# An antibody Fv against a DUF1840 protein

An arginine, one of an adjacent pair on a short helix, was the most distinctive residue of the site. The starting antibody Fv met it with a salt bridge and with hydrogen bonds from both backbone and side chain. The target was a DUF1840 domain-containing protein from Burkholderiales. All structures and binding outcomes here were computed predictions, and none was measured.

Target sequence: MLYKFKSKATGDLIMLEPNGRRVLQLIGKSPDPTGIIQPAQMPAAIAALEAAVAQEEAEHKAAEQEAEAKGEKLPPKADTVSLRQRAVPFIDMLRRSEAAGHDVVWGV

Starting Fv: VH: EVQLVESGGGLVQPGGSLRLSCAASGFIFKFSQIHWVRQAPGKGLEWVASINLIVGSTSYADSVKGRFTISADTSKNTAYLQMNSLRAEDTAVYYCARQFDIYIRYWGQGTLVTVSS VL: DIQMTQSPSSLSASVGDRVTITCRASQSIYDFLAWYQQKPGKAPKLLIYSADKLQSGVPSRFSGSRSGTDFTLTISSLQPEDFATYYCQQADSSPRTFGQGTKVEIK

Predicted starting complex, target first:
């Protein structure tokens, strides 16, 4: 139901299971119940998350521009939390953990 | 512009080997996830393998485990699929594809592999 | 492995018809589902991601929806260029799995 990410460099980060599964897949980790991200892996993981956020925002802007050109409104997405909102806390955890040389773990 | 160009397909006998290449451009290859997806003639799509270059991990469909190896050379922006112990049922068009977010978004043109006596 | 059961296997419809294609996952995949369009001799093209989000450049007559493990692709007014085969794919778990496809033929 929940992913709880831990690092000695930060407080714990809790995500609902679908959010945790998505961010783990974006950085190339299997969304297993337990796992680890080592400091050497963190620069690439941060870059992957930032690229995914940038692409989602670019796709949203393109959809807005296409709808505006057609005189349409995009439907409101009332229950949608953006990837940026989900990813920024995880990116912060990875940056702090990399700087301090500590692993990020979950399920332990 | 994202581009993926497959090559290396052809006719091969059962038990033979082929190596497919996927030349990539228009994105940061070393932070990417690359998939191979195949389609037998007149049939649907079947996922075959993936490589995550961020952590170096690989994954395979059960139908190809132990026979196929996905790899990459980041200095050449190229992914590979080494196919060994080929069988008639491996006959298909093989697509190289790039994941963005968790979804496969960009596809190459495909390369045909025919395994026949 | 997650089985994706797609229906119908084929259908024929007229230009202007509303077309509905369904895909059922054998277990929860959340909204981690994509729809692809494939025309003869071409690679698949992403239409819908996250179950209901329209890919850039895809006409607005395409839409997706989800109810639990049941997913629907709708073409609100079928056009001649929509003659193609459509596939769903789950993006939740390895191995990635596709539905068997739905061939849409224009009468």
């Amino acid at each position: 139901m929940l992913y709880k990410f831990k690092s000695k460099a930060t407080g714990d980060l809790i995500m609902l299971e679908p959010n945790g599964r998505r961010v783990l897949q974006l950085i190339g980790k299997s969304p297993d119940p337990t796992g680890i991200i080592q400091p050497a892996q963190m620069p690439a993981a941060i870059a992957a998350l930032e690229a995914a956020v940038a692409q989602e925002e670019a796709e949203h802007k393109a959809a807005e521009q296409e709808a505006e050109a057609k005189g349409e409104k995009l439907p409101p997405k009332a229950d949608t939390v953006s990837l940026r909102q989900r990813a920024v806390p995880f990116i912060d955890m990875l940056r702090r953990s990399e700087a301090a040389g500590h692993d990020v773990v979950w399920g332990v | 512009e994202v581009q993926l160009v497959e090559s290396g397909g052809g006719l091969v006998q059962p038990g033979g080997s082929l190596r497919l290449s996927c030349a990539a451009s228009g994105f940061i290859f070393k932070f990417s996830q690359i998939h191979w997806v195949r389609q037998a003639p007149g049939k649907g799509l079947e996922w075959v393998a993936s490589i995550n270059l961020i952590v170096g991990s690989t994954s395979y469909a059960d139908s190809v485990k132990g026979r196929f190896t996905i790899s990459a050379d980041t200095s050449k922006n190229t992914a590979y699929l080494q196919m060994n112990s080929l069988r008639a049922e491996d006959t298909a068009v093989y697509y190289c594809a790039r994941q963005f977010d968790i979804y496969i978004r960009y596809w190459g043109q495909g390369t045909l592999v025919t395994v026949s006596s | 492995d997650i089985q994706m059961t797609q229906s119908p296997s084929s259908l024929s419809a007229s230009v202007g018809d509303r077309v509905t294609i369904t895909c059922r996952a054998s277990q929860s995949i959340y909204d981690f589902l994509a729809w692809y369009q494939q025309k003869p001799g071409k690679a698949p093209k992403l239409l819908i991601y996250s179950a209901d989000k329209l890919q850039s450049g895809v006409p607005s007559r395409f839409s997706g929806s989800r109810s639990g493990t049941d997913f629907t692709l709708t073409i609100s007014s079928l056009q001649p260029e929509d003659f193609a085969t459509y596939y769903c794919q789950q993006a939740d778990s390895s191995p990635r799995t596709f539905g068997q496809g739905t061939k849409v033929e224009i009468k």

Heavy-chain and light-chain residues carry the prefixes H: and L:, target residues have none, and numbering is sequential along each chain. Each trial was compared with the parent sequence, the best design up to that point.

At the start, the light chain held that arginine, Arg21, along with Glu17 and Pro18. CDR-H3 spanned Arg22 to Glu59, while CDR-H1 and CDR-H2 covered an alanine patch and the Gly28 loop.

## CDR-H3 and the Arg22 helix

H:Ile102Leu left predicted affinity essentially unchanged. Isoleucine had rested against Arg22, Gln25 and Leu26, and leucine reached only Arg22 and Gln25. The position seemed to tolerate either aliphatic shape, and the parent sequence was kept.

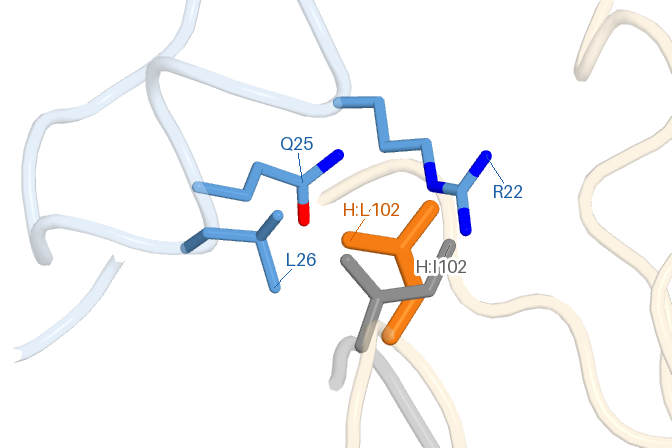
H:Ile102Leu beside Arg22, Gln25 and Leu26, with the old side chain gray, the new one orange and target residues blue. Throughout, dashed lines are the polar contacts of just the one model drawn; the description keeps to bonds found in a majority of the models.

H:Phe100Val/H:Asp101Tyr decreased predicted affinity. Valine still touched Gln55, as phenylalanine had. Tyrosine replaced the aspartate's salt bridge to Arg22 with a hydrogen bond and lay against Arg22, Leu26 and Leu83. Losing either the charge pair or the phenyl ring could have outweighed the added packing.

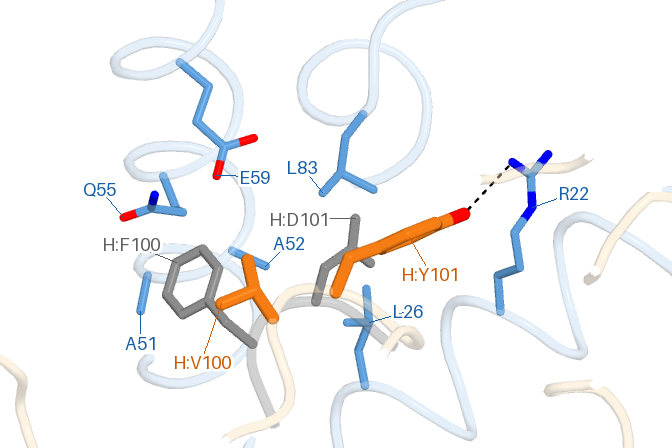
H:Phe100Val/H:Asp101Tyr with Arg22, Leu26, Gln55 and Leu83.

## The Gly28 loop and the heavy-chain CDRs

With H:Asn52Gln, the Fv was predicted to bind more tightly. Glutamine kept the CDR-H2 contact with Gly28 and added a hydrogen bond to the Leu26 backbone, while H:Ser57 gained one to the Gly28 backbone. The extra methylene probably brought the amide within reach of exposed main chain. This design became the parent sequence.

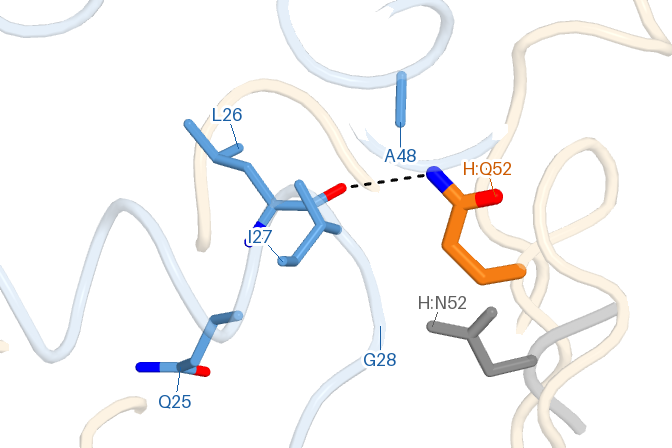
H:Asn52Gln near Leu26, Ile27 and Gly28.

H:Asp101Glu/H:Ile102Thr produced a large predicted loss. The model could not place this Fv reliably, so there were no new contacts to read. A longer acid may have fitted Arg22 poorly, or threonine may have been too small and polar for the surface isoleucine had covered.

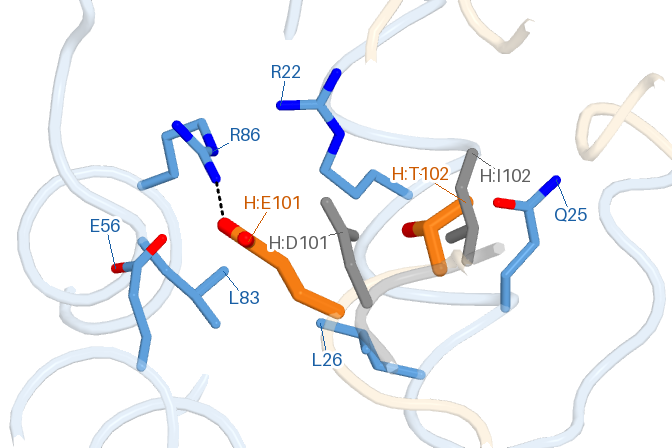
H:Asp101Glu/H:Ile102Thr with Arg22, Gln25 and Leu26.

Predicted affinity fell with H:Val55Ile/H:Phe100Tyr. Position H:55 moved from Ala44 to Gly28 and Lys29, and tyrosine kept the ring's contact with Gln55 but not with Glu59. Both side chains had grown slightly, and either shift could have been responsible.

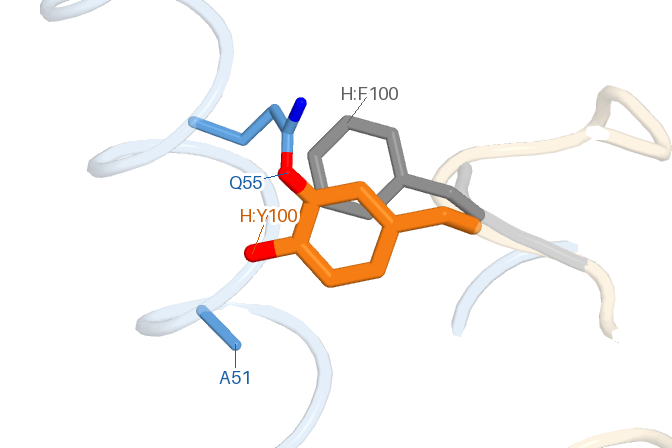
H:Phe100Tyr near Ala51 and Gln55, with the old binder overlaid on the new pose.

## The Glu17 edge and the alanine patch

L:Tyr30Phe made no appreciable difference to predicted binding and was not retained. The ring stayed against Glu17, Pro18 and Arg21 but lost its hydrogen bond to Glu17. That bond apparently added little, as is common where water can substitute.

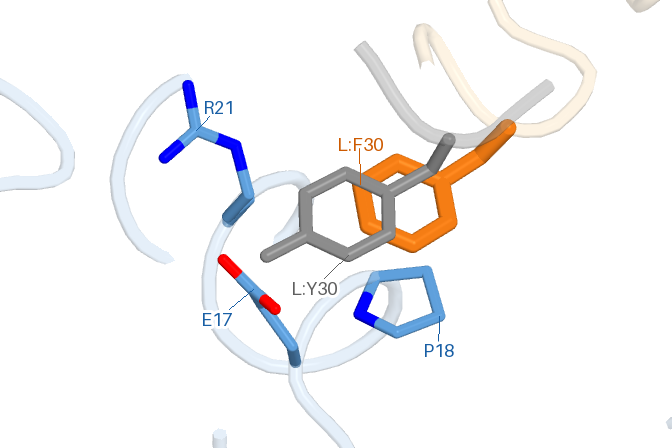
L:Tyr30Phe with Glu17, Pro18 and Arg21.

H:Ile54Tyr was predicted to bind more weakly. Isoleucine had sat on Ala44, Ala47 and Ala48. Tyrosine gave up Ala47, touched Ile27 and hydrogen bonded to the backbone of Ile27 and Gly28. The new bonds did not compensate, perhaps because the alanine surface suited a compact aliphatic group better than a long ring.

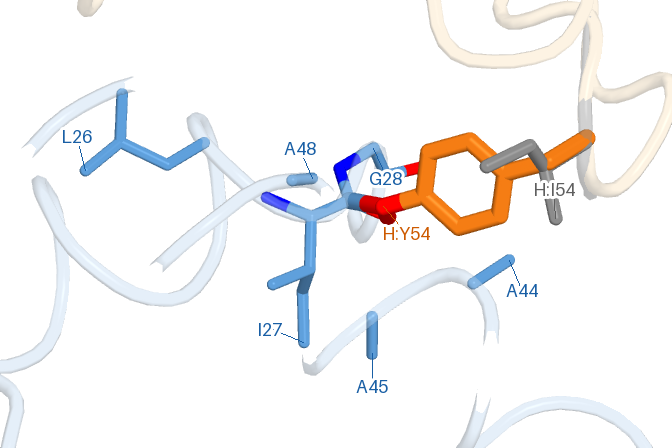
H:Ile54Tyr among Ile27, Gly28, Ala44 and Ala48, with the old binder overlaid on the new pose.

## From the Gly28 loop to the Glu59 helix

H:Ser57Gly/H:Asp101Arg sharply decreased predicted affinity, and no dependable binding arrangement emerged. Glycine removed the hydroxyl that had bonded to Gly28, and arginine put a positive charge where an acid had paired with Arg22. Repulsion was a plausible cause, although the two mutations were not separated.

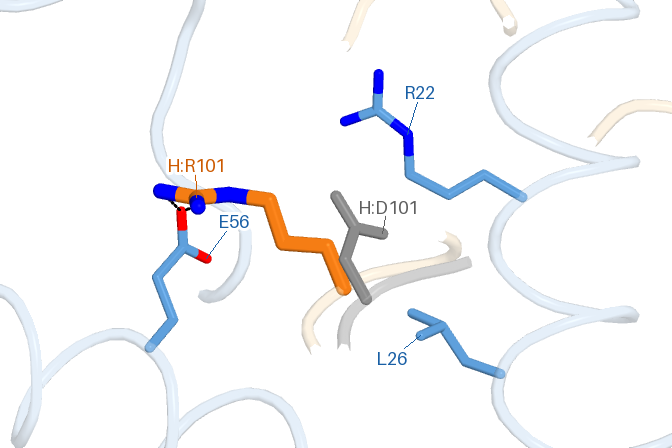
H:Asp101Arg with Arg22, Leu26 and Glu56.

Predicted affinity held steady with H:Arg98Gln, so the parent sequence stood. Both side chains only grazed Gln55, suggesting that the charge at this CDR-H3 position mattered little.

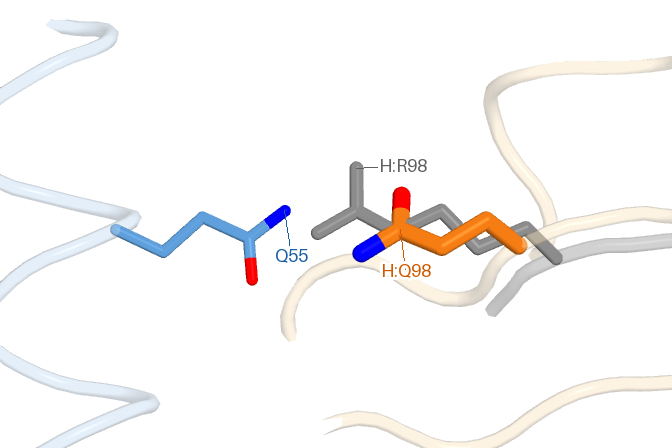
H:Arg98Gln near Gln55.

H:Ser57Ile/H:Arg105Lys gave a predicted gain. Isoleucine exchanged serine's hydrogen bond for packing against Gly28 and Lys29, and lysine preserved the salt bridge to Glu59. Elsewhere, H:Gln52 and H:Val55 settled against Ile27, H:Tyr106 gained a hydrogen bond to Glu59, and H:Ile102 left Gln25. Both regions had changed, so neither mutation alone could take the credit. The pair was carried forward.

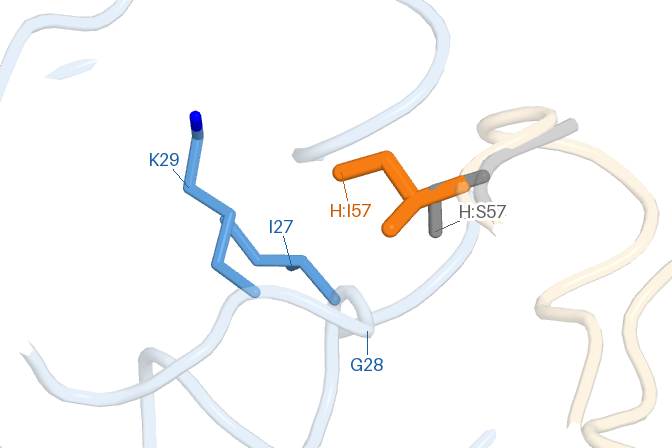
H:Ser57Ile with Ile27, Gly28 and Lys29.

After H:Gln52Ser/H:Phe100Tyr, the Fv was predicted to bind much more weakly. Serine bonded to the Ile27 backbone but lost glutamine's packing against that residue. Tyrosine retained Gln55 while losing Glu56 and Glu59. The whole Fv shifted, taking H:Phe31 off Ala51 and H:Val55 off Ile27 and Ala44. Tyrosine at H:100 had again lost Glu59, but again it had not been tested alone.

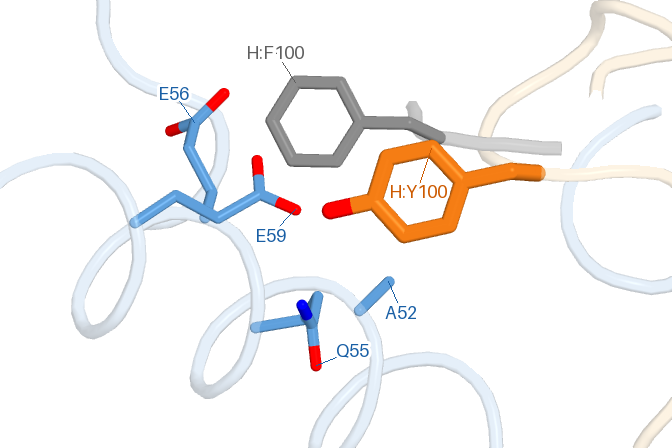
H:Phe100Tyr with Gln55, Glu56 and Glu59.

## Around Arg21 and Glu59

L:Asp92Tyr increased predicted affinity. This CDR-L3 position gave up its salt bridge to Arg21 and its backbone hydrogen bond to Gln25, but kept its backbone bond to Arg21. The ring lay against the arginine and the hydroxyl reached Glu17. L:Tyr30 left Arg21, H:Arg98 lost a hydrogen bond to Gln55, and H:Asp101 gained contact with Leu83. An exposed salt bridge competes with water, so covering the arginine may have been worth more. The mutation joined the parent sequence.

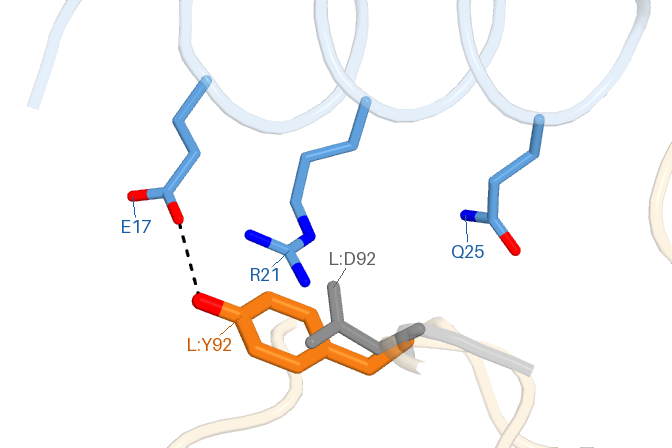
L:Asp92Tyr with Glu17, Arg21 and Gln25.

L:Tyr92Glu brought a large predicted loss. Glutamate restored the Arg21 salt bridge and the backbone bond to Gln25, but lost the bond to Glu17 and the backbone bond to Arg21. Both acids had now fared worse than tyrosine. Nearby Glu17 may have penalized a negative charge while welcoming a hydroxyl.

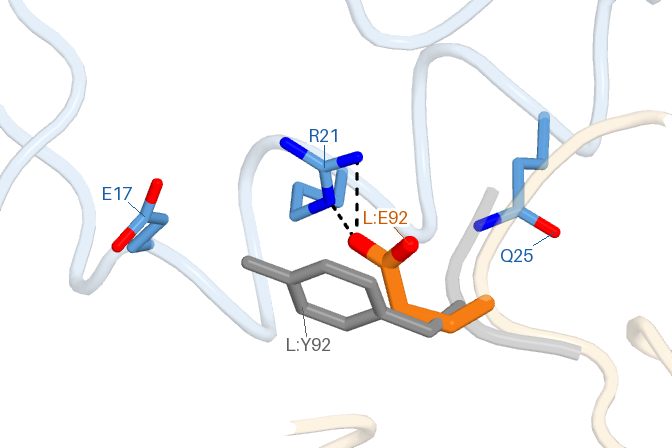
L:Tyr92Glu with Glu17, Arg21 and Gln25.

H:Tyr106Phe lowered predicted affinity. Tyrosine had both touched Glu59 and hydrogen bonded to it, whereas phenylalanine made no lasting contact with the target. The H:Phe31 contact with Ala47 and the H:Asp101 contact with Leu83 also disappeared. Unlike the hydroxyl of L:Tyr30, this one appeared to hold its ring in place.

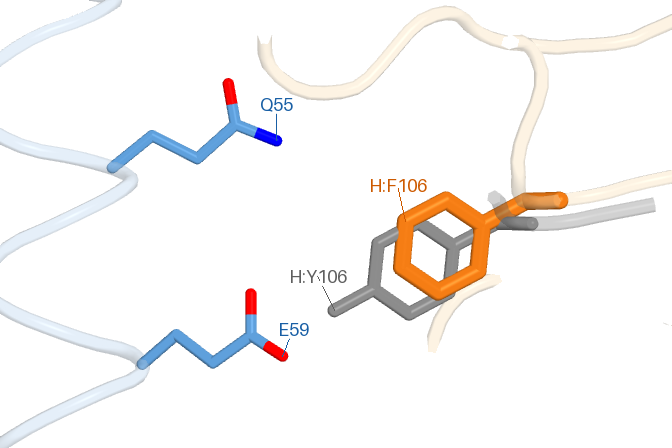
H:Tyr106Phe near Gln55 and Glu59.

With H:Ile54Phe/L:Phe32Gln, predicted affinity dropped steeply, and the model found no trustworthy pose. One mutation again put a ring where isoleucine had met Ala44 and Ala48. The other removed the ring lying against Pro18 and Arg21. Either could have disrupted the fit.

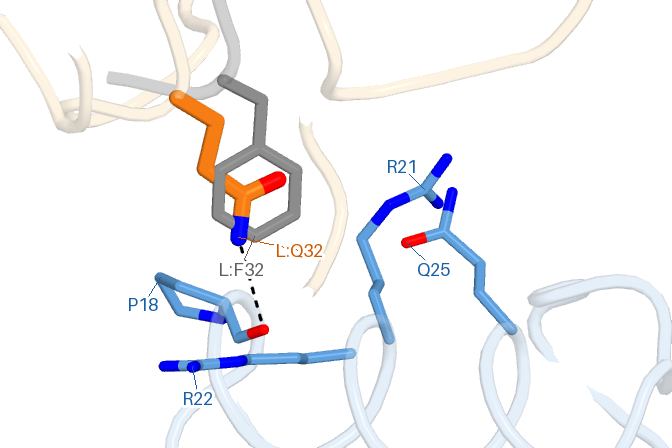
L:Phe32Gln with Pro18, Arg21, Arg22 and Gln25.

## What the target wanted

The best design combined H:Asn52Gln/H:Ser57Ile/H:Arg105Lys/L:Asp92Tyr. It was predicted to bind far more tightly than the starting Fv, with a confidently modelled interface.

Final Fv: VH: EVQLVESGGGLVQPGGSLRLSCAASGFIFKFSQIHWVRQAPGKGLEWVASIQLIVGITSYADSVKGRFTISADTSKNTAYLQMNSLRAEDTAVYYCARQFDIYIKYWGQGTLVTVSS VL: DIQMTQSPSSLSASVGDRVTITCRASQSIYDFLAWYQQKPGKAPKLLIYSADKLQSGVPSRFSGSRSGTDFTLTISSLQPEDFATYYCQQAYSSPRTFGQGTKVEIK

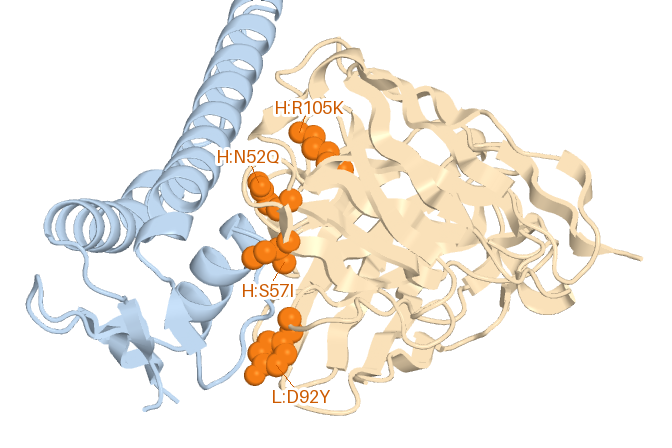
The final complex, with the target pale blue, the binder pale orange and side chains that differ from the start shown as orange spheres.

Around Glu17, Pro18 and Arg21, the predictions favored aromatic cover: tyrosine at L:92, either tyrosine or phenylalanine at L:30 and, less certainly, phenylalanine at L:32. Along the Gly28 loop and alanine patch, they favored glutamine at H:52 and aliphatic side chains at H:54, H:55 and H:57, with paired mutations supplying the only evidence for the last two. H:Gln33 and L:Ala91 anchored Gln25 in the final model but were never varied.

In CDR-H3, the favored arrangement set aspartate at H:101 and isoleucine or leucine at H:102 against Arg22, and phenylalanine at H:100 along Gln55 to Glu59. Glu59 was met by a positive charge at H:105 and a tyrosine hydroxyl at H:106.

The predictions argued against acids at L:92, a bulky ring at H:54 and removal of the H:106 hydroxyl. Every replacement of H:Phe100 or H:Asp101 also accompanied a predicted loss, though always alongside another mutation.